Interviewer: The target is a GvpL/GvpF family gas vesicle protein from Streptomyces, possibly just one domain of it: MTVYVYAITGAGHPCRLDGLSGVGADPSGVRTVTADALRAVVSDVREEPRPKRRDLTAHQEVQDRLMADGTALPLRFGYTAPDDDAVRAVLEDRGQEYLAILERLDGSAEFHLRVAQAERRPA

The starting design is an 87-residue minibinder: MLKVEATLERLYRDKNGNLVAEFKVLIPKSFLPDGPPSHDQLVEIFRAATEAVRGDNPENYKIMREMLKHPENLTMTLIPTTPILDI

Backbone model:
């Protein structure tokens, strides 16, 4: 068994995960791993998921739920760790960086803004 | 008054001669409705982004202030981005 990681949240995120199956051919549901003020949202998987349609959809559904309910740092598809202790070690090692990003994003959302002005064409 | 965090990624003329400004912008959720923003809301976001990068380059600031004088000539898109964490 390995641990598939979807996202990082702060301790204040409600993390309502009911009804989410998670990635994998035999999905085991979605759970959390906590270290200090951070949580990783994860699933147990038997093998590393490949980017198939069903697993990409499951990955996106987890992240969409988390982003709708609060501030979360999503990971790209495919990150795995050998066990929960490896996940906790990353959260502890890089925790100040992740917490700073979460605090910056709290109450806000990031966008790409494109503004184009055509060359003036008098009517 | 809307305040945002912003980075000006590019300011350039495209192959058709259009003047284009592109930003990464962090916008308070309270400013945005559930549906697509109106043109007036997009103008306000552009104004706030221009002020947020004001100190970076005086020539770019002047150009973007001139663009803001004629908001009716602007075509704007706002696309959600996700800061993706690379562990």
């Amino acid at each position: 068994m390995t641990v598939y990681v979807y996202a990082i949240t702060g301790a204040g995120h409600p993390c309502r995960l009911d009804g989410l199956s998670g990635v994998g051919a035999d999905p085991s549901g979605v759970r959390t791993v906590t270290a200090d003020a951070l949580r990783a949202v994860v699933s147990d998987v038997r093998e590393e998921p490949r980017p198939k349609r069903r697993d990409l959809t499951a990955h996106q559904e987890v992240q969409d739920r988390l982003m709708a309910d609060g501030t979360a740092l999503p990971l790209r598809f495919g990150y795995t760790a050998p066990d929960d202790d490896a996940v906790r070690a990353v959260l502890e090692d890089r925790g100040q960086e992740y917490l700073a990003i979460l605090e910056r994003l709290d109450g806000s959302a990031e966008f790409h803004l494109r503004v184009a002005q055509a060359e003036r064409r008098p009517a | 008054m809307l305040k945002v965090e912003a980075t000006l990624e590019r300011l350039y003329r495209d192959k058709n001669g259009n003047l284009v400004a592109e930003f990464k912008v962090l916008i308070p959720k309270s400013f945005l409705p559930d549906g697509p923003p109106s043109h007036d809301q997009l103008v306000e976001i552009f104004r706030a982004a221009t002020e947020a990068v004001r100190g970076d380059n005086p020539e770019n600031y002047k150009i973007m202030r001139e663009m803001l004088k004629h908001p009716e000539n602007l075509t704007m898109t706002l696309i959600p981005t996700t800061p993706i964490l690379d562990i």

How does it sit?

Designer: Its second and third strands flank the target strand running from A109 to Q117, pairing with it through backbone hydrogen bonds. The binder's tail reaches across target P74, L75 and R76, and binder L85 settles among hydrophobic side chains. All the structures and binding changes here are a computational model's predictions, not observations.

Interviewer: What happens when the binder takes M67V and N73H?

Designer: The modelled interface holds level, so the starting design stays. Valine gives up methionine's packing against target V115 and only grazes Q117, while H73 gains a backbone hydrogen bond to target A118. The two effects may cancel.

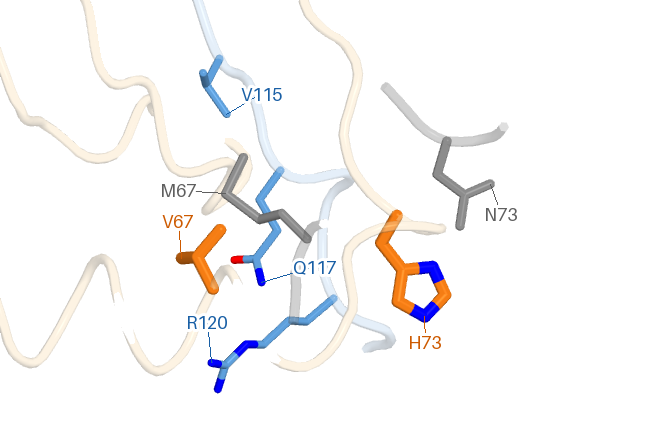
Binder mutations N73H and M67V near target V115, Q117 and R120, with old side chains gray, new ones orange and target residues blue. Here and below, any dashes link polar atoms that lie close in one sampled model; only those that persist from model to model count as bonds in the text.

Interviewer: And E5Y, in the first strand?

Designer: The modelled interface improves, making this the best design so far. Glutamate forms a salt bridge with target R104, whereas tyrosine packs against it. An aromatic face can lie along an arginine, which may be worth more than an exposed charge pair.

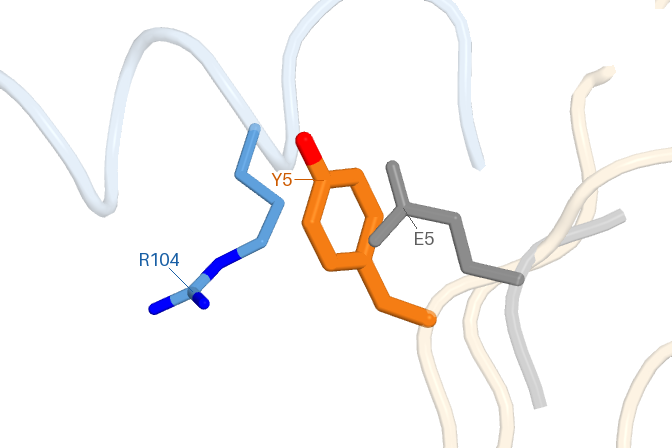
Binder mutation E5Y beside target R104.

Interviewer: With Y5 in place, what about N73D?

Designer: The score is essentially unchanged, and N73 stays. Either side chain only brushes the target around A116 to A118, and aspartate forms no salt bridge with nearby target R120.

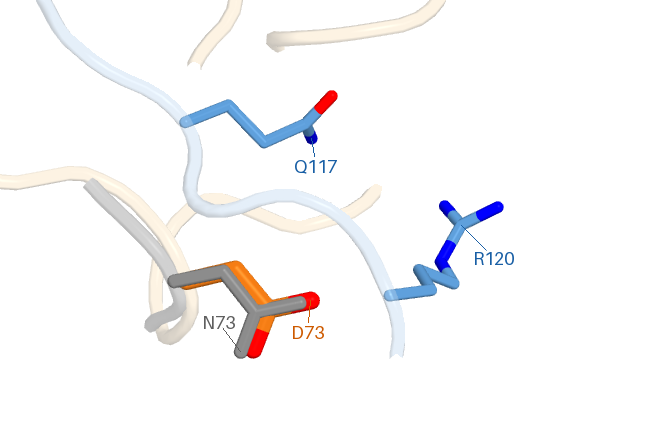
Binder mutation N73D near target Q117 and R120.

Interviewer: Suppose both pairing strands change, with L26I and T75P?

Designer: The prediction hardly moves, and neither is kept. Isoleucine touches target R104, L105 and E110 just as leucine does. Proline has no amide hydrogen, but its carbonyl can still accept a hydrogen bond, and the backbone link to target A116 survives.

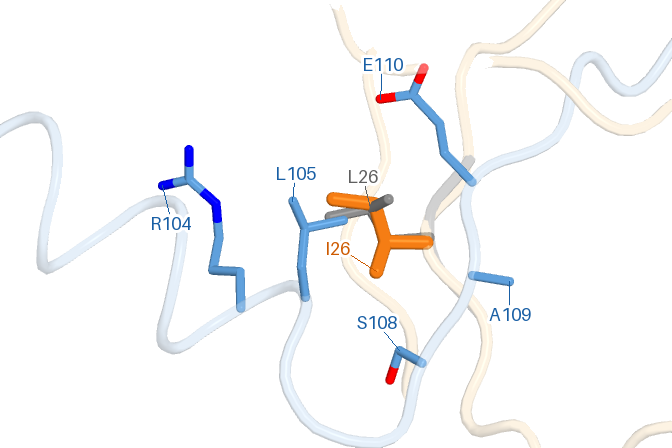
Binder mutation L26I with target R104, L105, S108, A109 and E110.

Interviewer: How do L78N and I84L fare?

Designer: That mutant is inferior by the score and is dropped. Binder L78 lies against target F111 and L113, but polar asparagine reaches only F111. In the tail, leucine loses isoleucine's contacts with target L75 and R76 and just skims P74. Either mutation could be responsible.

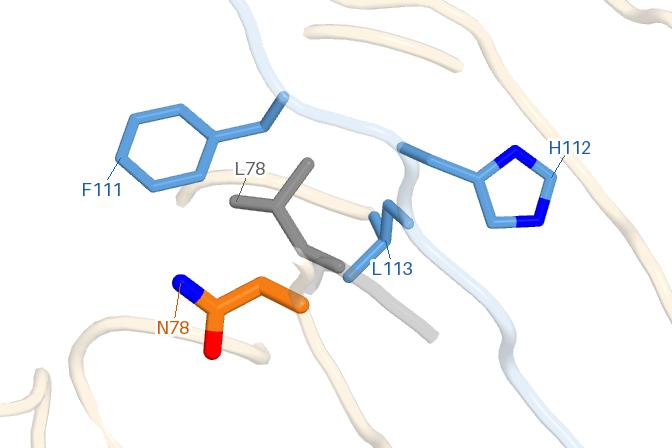
Binder mutation L78N with target F111, H112 and L113.

Interviewer: What about N16F with L78A?

Designer: The modelled interface is about as good as before, so neither carries forward. F16 makes no lasting target contact, and binder R13 picks up a salt bridge to target E119. Alanine also loses target L113, so that contact alone seems dispensable, unless the new bridge compensates.

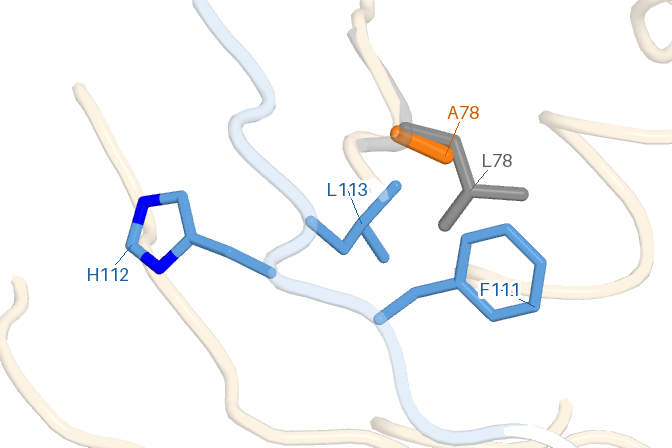
Binder mutation L78A with target F111, H112 and L113.

Interviewer: And Y5D together with I27V?

Designer: The modelled interface deteriorates, and the pair is discarded. Valine keeps isoleucine's backbone bond to target A109 and its contact with F111. Aspartate trades the ring's packing on target R104 for a salt bridge. I suspect that trade, given the E5Y result, though this mutant doesn't isolate it.

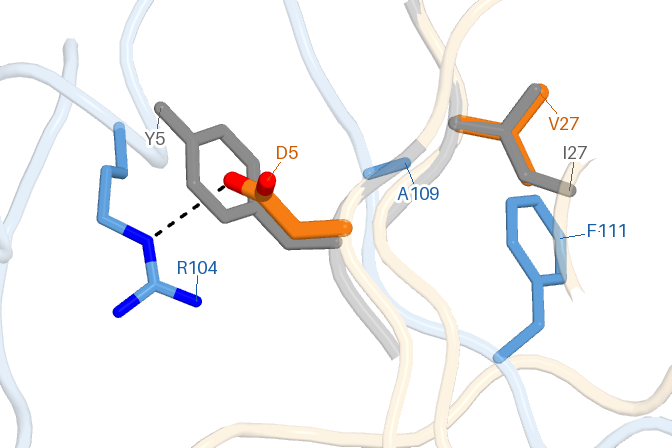
Binder mutations I27V and Y5D with target R104, A109 and F111.

Interviewer: What do L74W and P80E do in the third strand?

Designer: They are superior by the score, and both join the best design so far. Tryptophan covers target V115 and Q117, as leucine does, and glutamate keeps proline's contact with target F111. Nearby, binder N18 and V20 gain packing on target Q117 and A116. The larger ring may snug up that end, but the credit belongs to the pair.

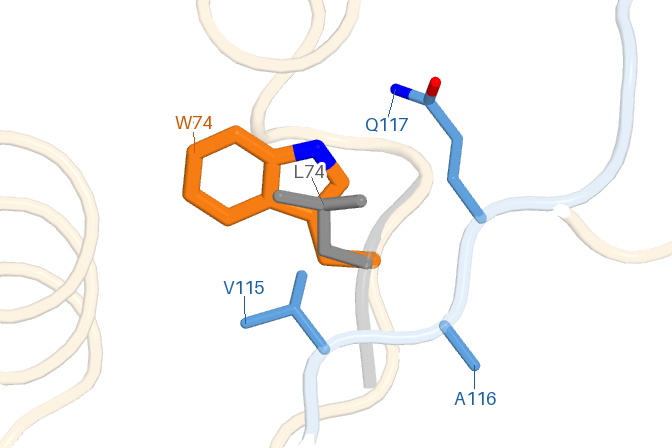
Binder mutation L74W with target V115, A116 and Q117.

Interviewer: Does R13K matter?

Designer: It makes no real difference to the score, and R13 remains. Arginine only grazes target E119 here, and lysine finds no stable partner, so little seems to be at stake.

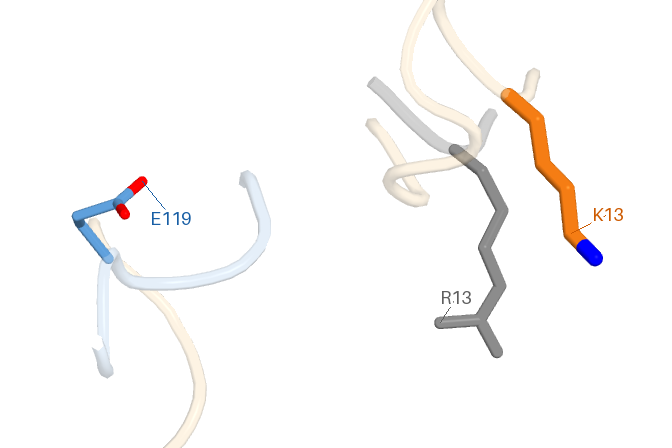
Binder mutation R13K near target E119.

Interviewer: What if I27V is paired with I84F?

Designer: The modelled interface improves greatly, and this becomes the best design so far. V27 again keeps the old contacts. Binder I84 touches target P74 and R76 in the preceding design, and phenylalanine adds L75. Binder T82 and P83 also close onto target P74, with P83 reaching target M67 too. The ring plausibly seats the whole tail, although two residues change.

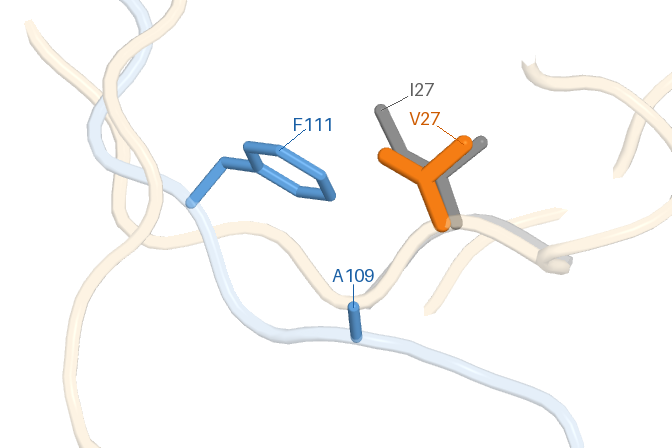
Binder mutation I27V with target A109 and F111.

Interviewer: And P83E, in that tail?

Designer: By the score it is far inferior, so proline stays. Proline nestles among target M67, P74, L105 and E110. Glutamate loses that packing and, despite a hydrogen bond involving backbone, brings its negative charge close to target E110. Repulsion and a looser tail probably both contribute.

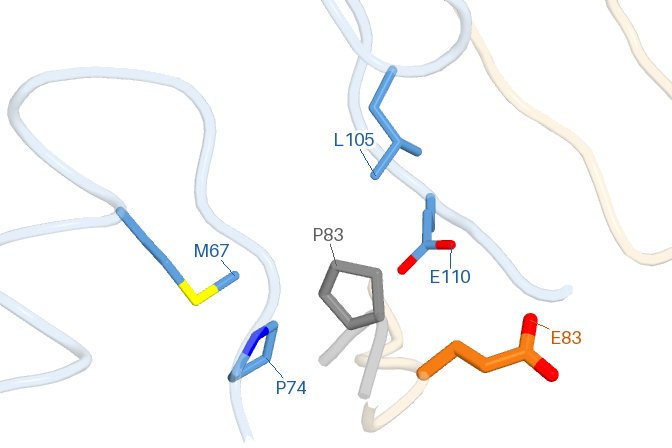
Binder mutation P83E with target M67, P74, L105 and E110.

Interviewer: What does T75V bring?

Designer: The modelled interface stays much the same, and threonine is retained. Valine preserves the backbone bond to target A116 and adds a contact with A118, to no evident benefit.

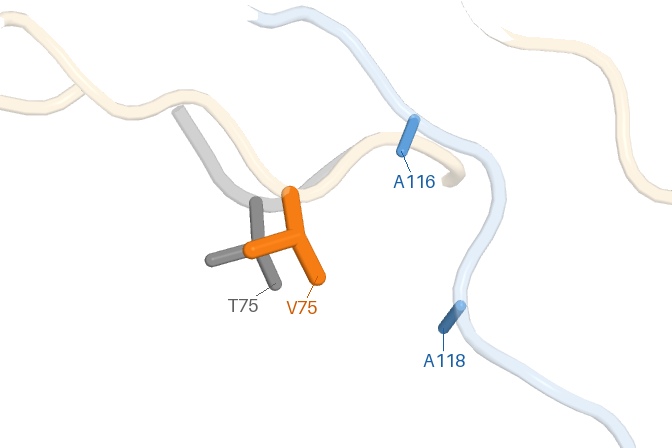
Binder mutation T75V with target A116 and A118.

Interviewer: How about two aromatics, V20W and E80Y?

Designer: The modelled interface deteriorates, so both are left behind. W20 touches target R114 and A116, like valine, and Y80 touches target F111, like glutamate. Binder E22 loses its salt bridge to target R114. Tryptophan may crowd that arginine, but the cause isn't isolated.

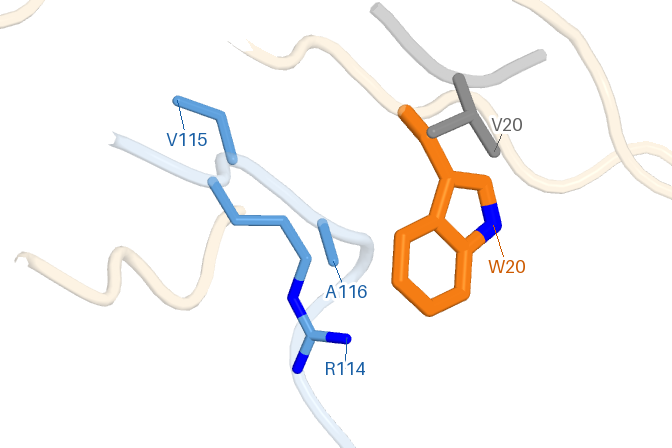
Binder mutation V20W with target R114, V115 and A116.

Interviewer: And the binder mutations M67I and T82F?

Designer: That mutant is far inferior by the score and goes no further. Isoleucine keeps only a faint touch on target V115, where methionine packs. F82 keeps target P74 and adds Q63, while binder I87 loses target V90 and binder E22 stops packing on target R114. The ring might shift the tail, but the contacts don't settle which mutation costs more.

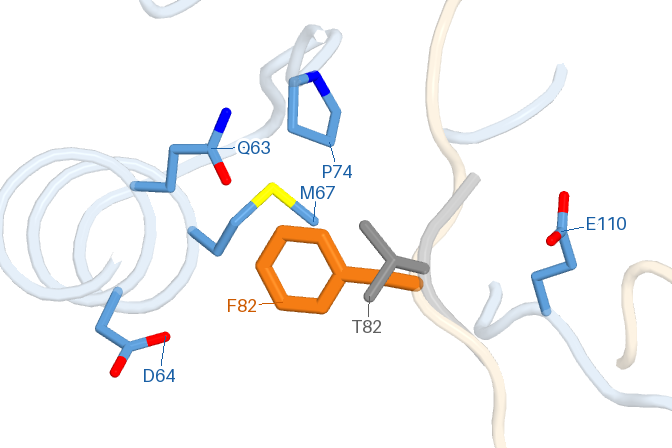
Binder mutation T82F with target Q63, D64, M67, P74 and E110.

Interviewer: What does F84V do alone?

Designer: The modelled interface deteriorates sharply, so F84 stays. Valine still touches target L75 and R76 but misses P74. Binder T82 and P83 lose target P74 as well, and P83 loses target M67. This single change supports the idea that the ring holds its neighbours in place.

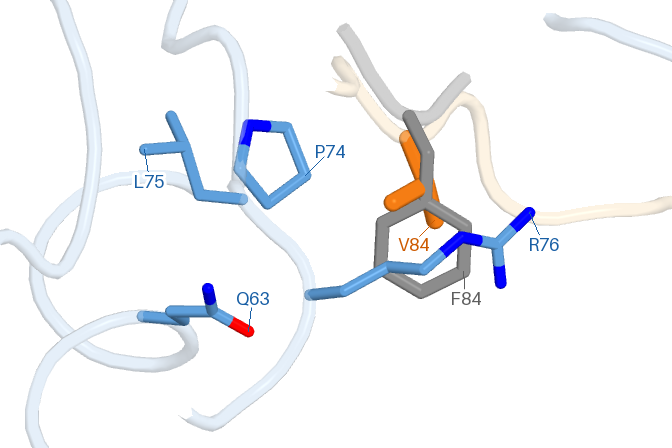
Binder mutation F84V with target Q63, P74, L75 and R76.

Interviewer: What about G17Q with L78T?

Designer: The result is inferior by the score and isn't adopted. Q17 merely brushes target E119. Threonine exchanges leucine's packing on target F111 and L113 for a hydrogen bond to the H112 backbone, and binder F23 loses L113 too. With asparagine also in a losing mutant and alanine tolerated, polarity at binder position 78 may be the trouble, though none is tried alone.

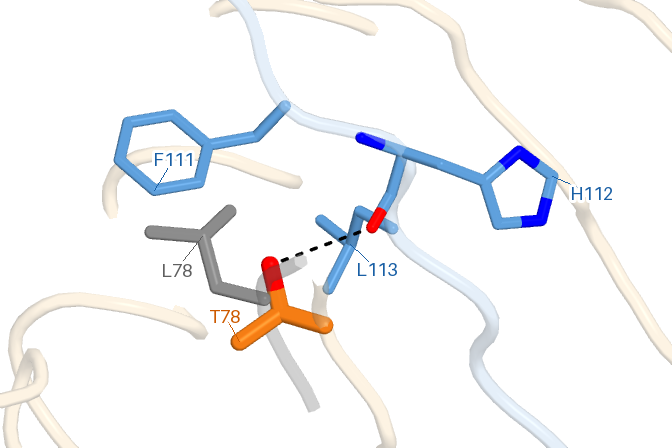
Binder mutation L78T with target F111, H112 and L113.

Interviewer: And a charge at position 75, T75E?

Designer: The score shows no clear change, so T75 stays. Glutamate keeps the backbone bond to target A116 and touches A118. Proline and valine keep that bond too, suggesting the backbone does the work here.

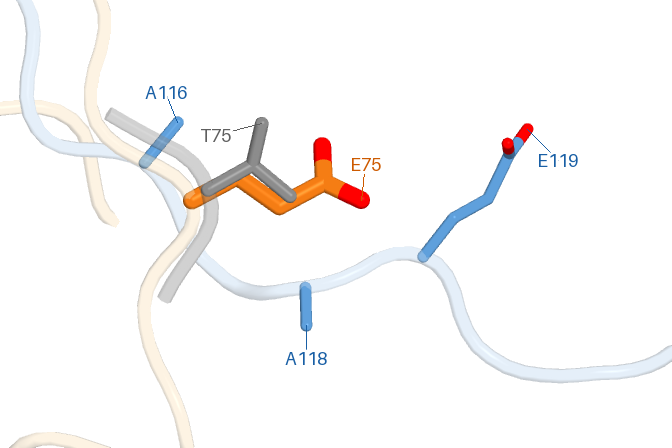
Binder mutation T75E with target A116, A118 and E119.

Interviewer: How do I79T and F84I turn out?

Designer: The modelled interface deteriorates greatly, and neither is kept. T79 maintains isoleucine's backbone bond to target H112. I84 loses target L75, and binder P83 again comes away from target M67 and P74. The resemblance to F84V points to the missing ring, though I79T may contribute.

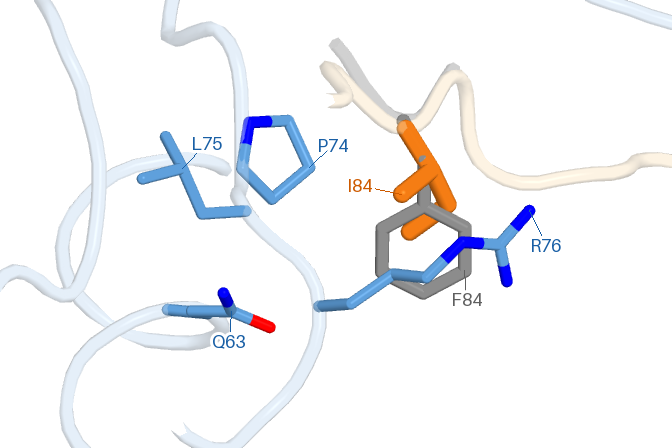
Binder mutation F84I with target Q63, P74, L75 and R76.

Interviewer: Which design is best overall?

Designer: The one carrying E5Y, I27V, L74W, P80E and I84F. It is far superior to the start by the score, and its interface is predicted with confidence: MLKVYATLERLYRDKNGNLVAEFKVLVPKSFLPDGPPSHDQLVEIFRAATEAVRGDNPENYKIMREMLKHPENWTMTLIETTPFLDI

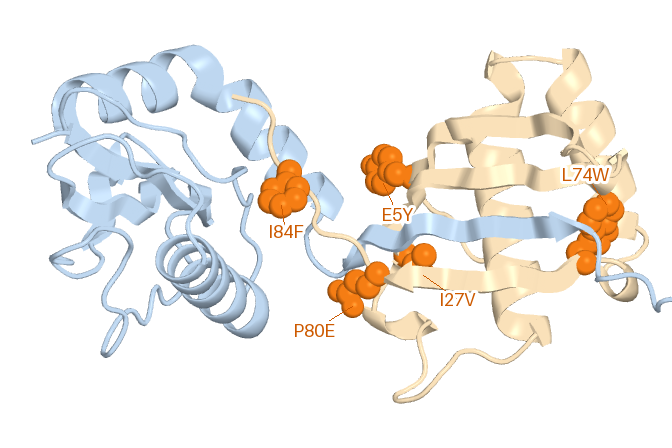
The whole final complex, with the target pale blue, the binder pale orange and side chains that differ from the start as orange spheres.

Interviewer: So what does this target want from a binder?

Designer: The predictions favor backbone pairing along both sides of the target strand from A109 to Q117, plus a closely packed tail. In that tail, they favor phenylalanine at binder position 84, over target P74, L75 and R76, and proline at 83. Binder L85 and I87 supply hydrophobic contacts, though neither is varied.

Elsewhere on the binder, they favor tyrosine at 5 against target R104 and, as a pair, tryptophan at 74 with glutamate at 80. Position 78 seems to prefer a nonpolar side chain, while 13, 73 and 75 tolerate the changes tried.

They argue against a smaller aliphatic residue at 84 and an acid at 83, beside target E110. Less certainly, since these come in pairs, they also disfavor bulky rings at binder positions 20 and 82.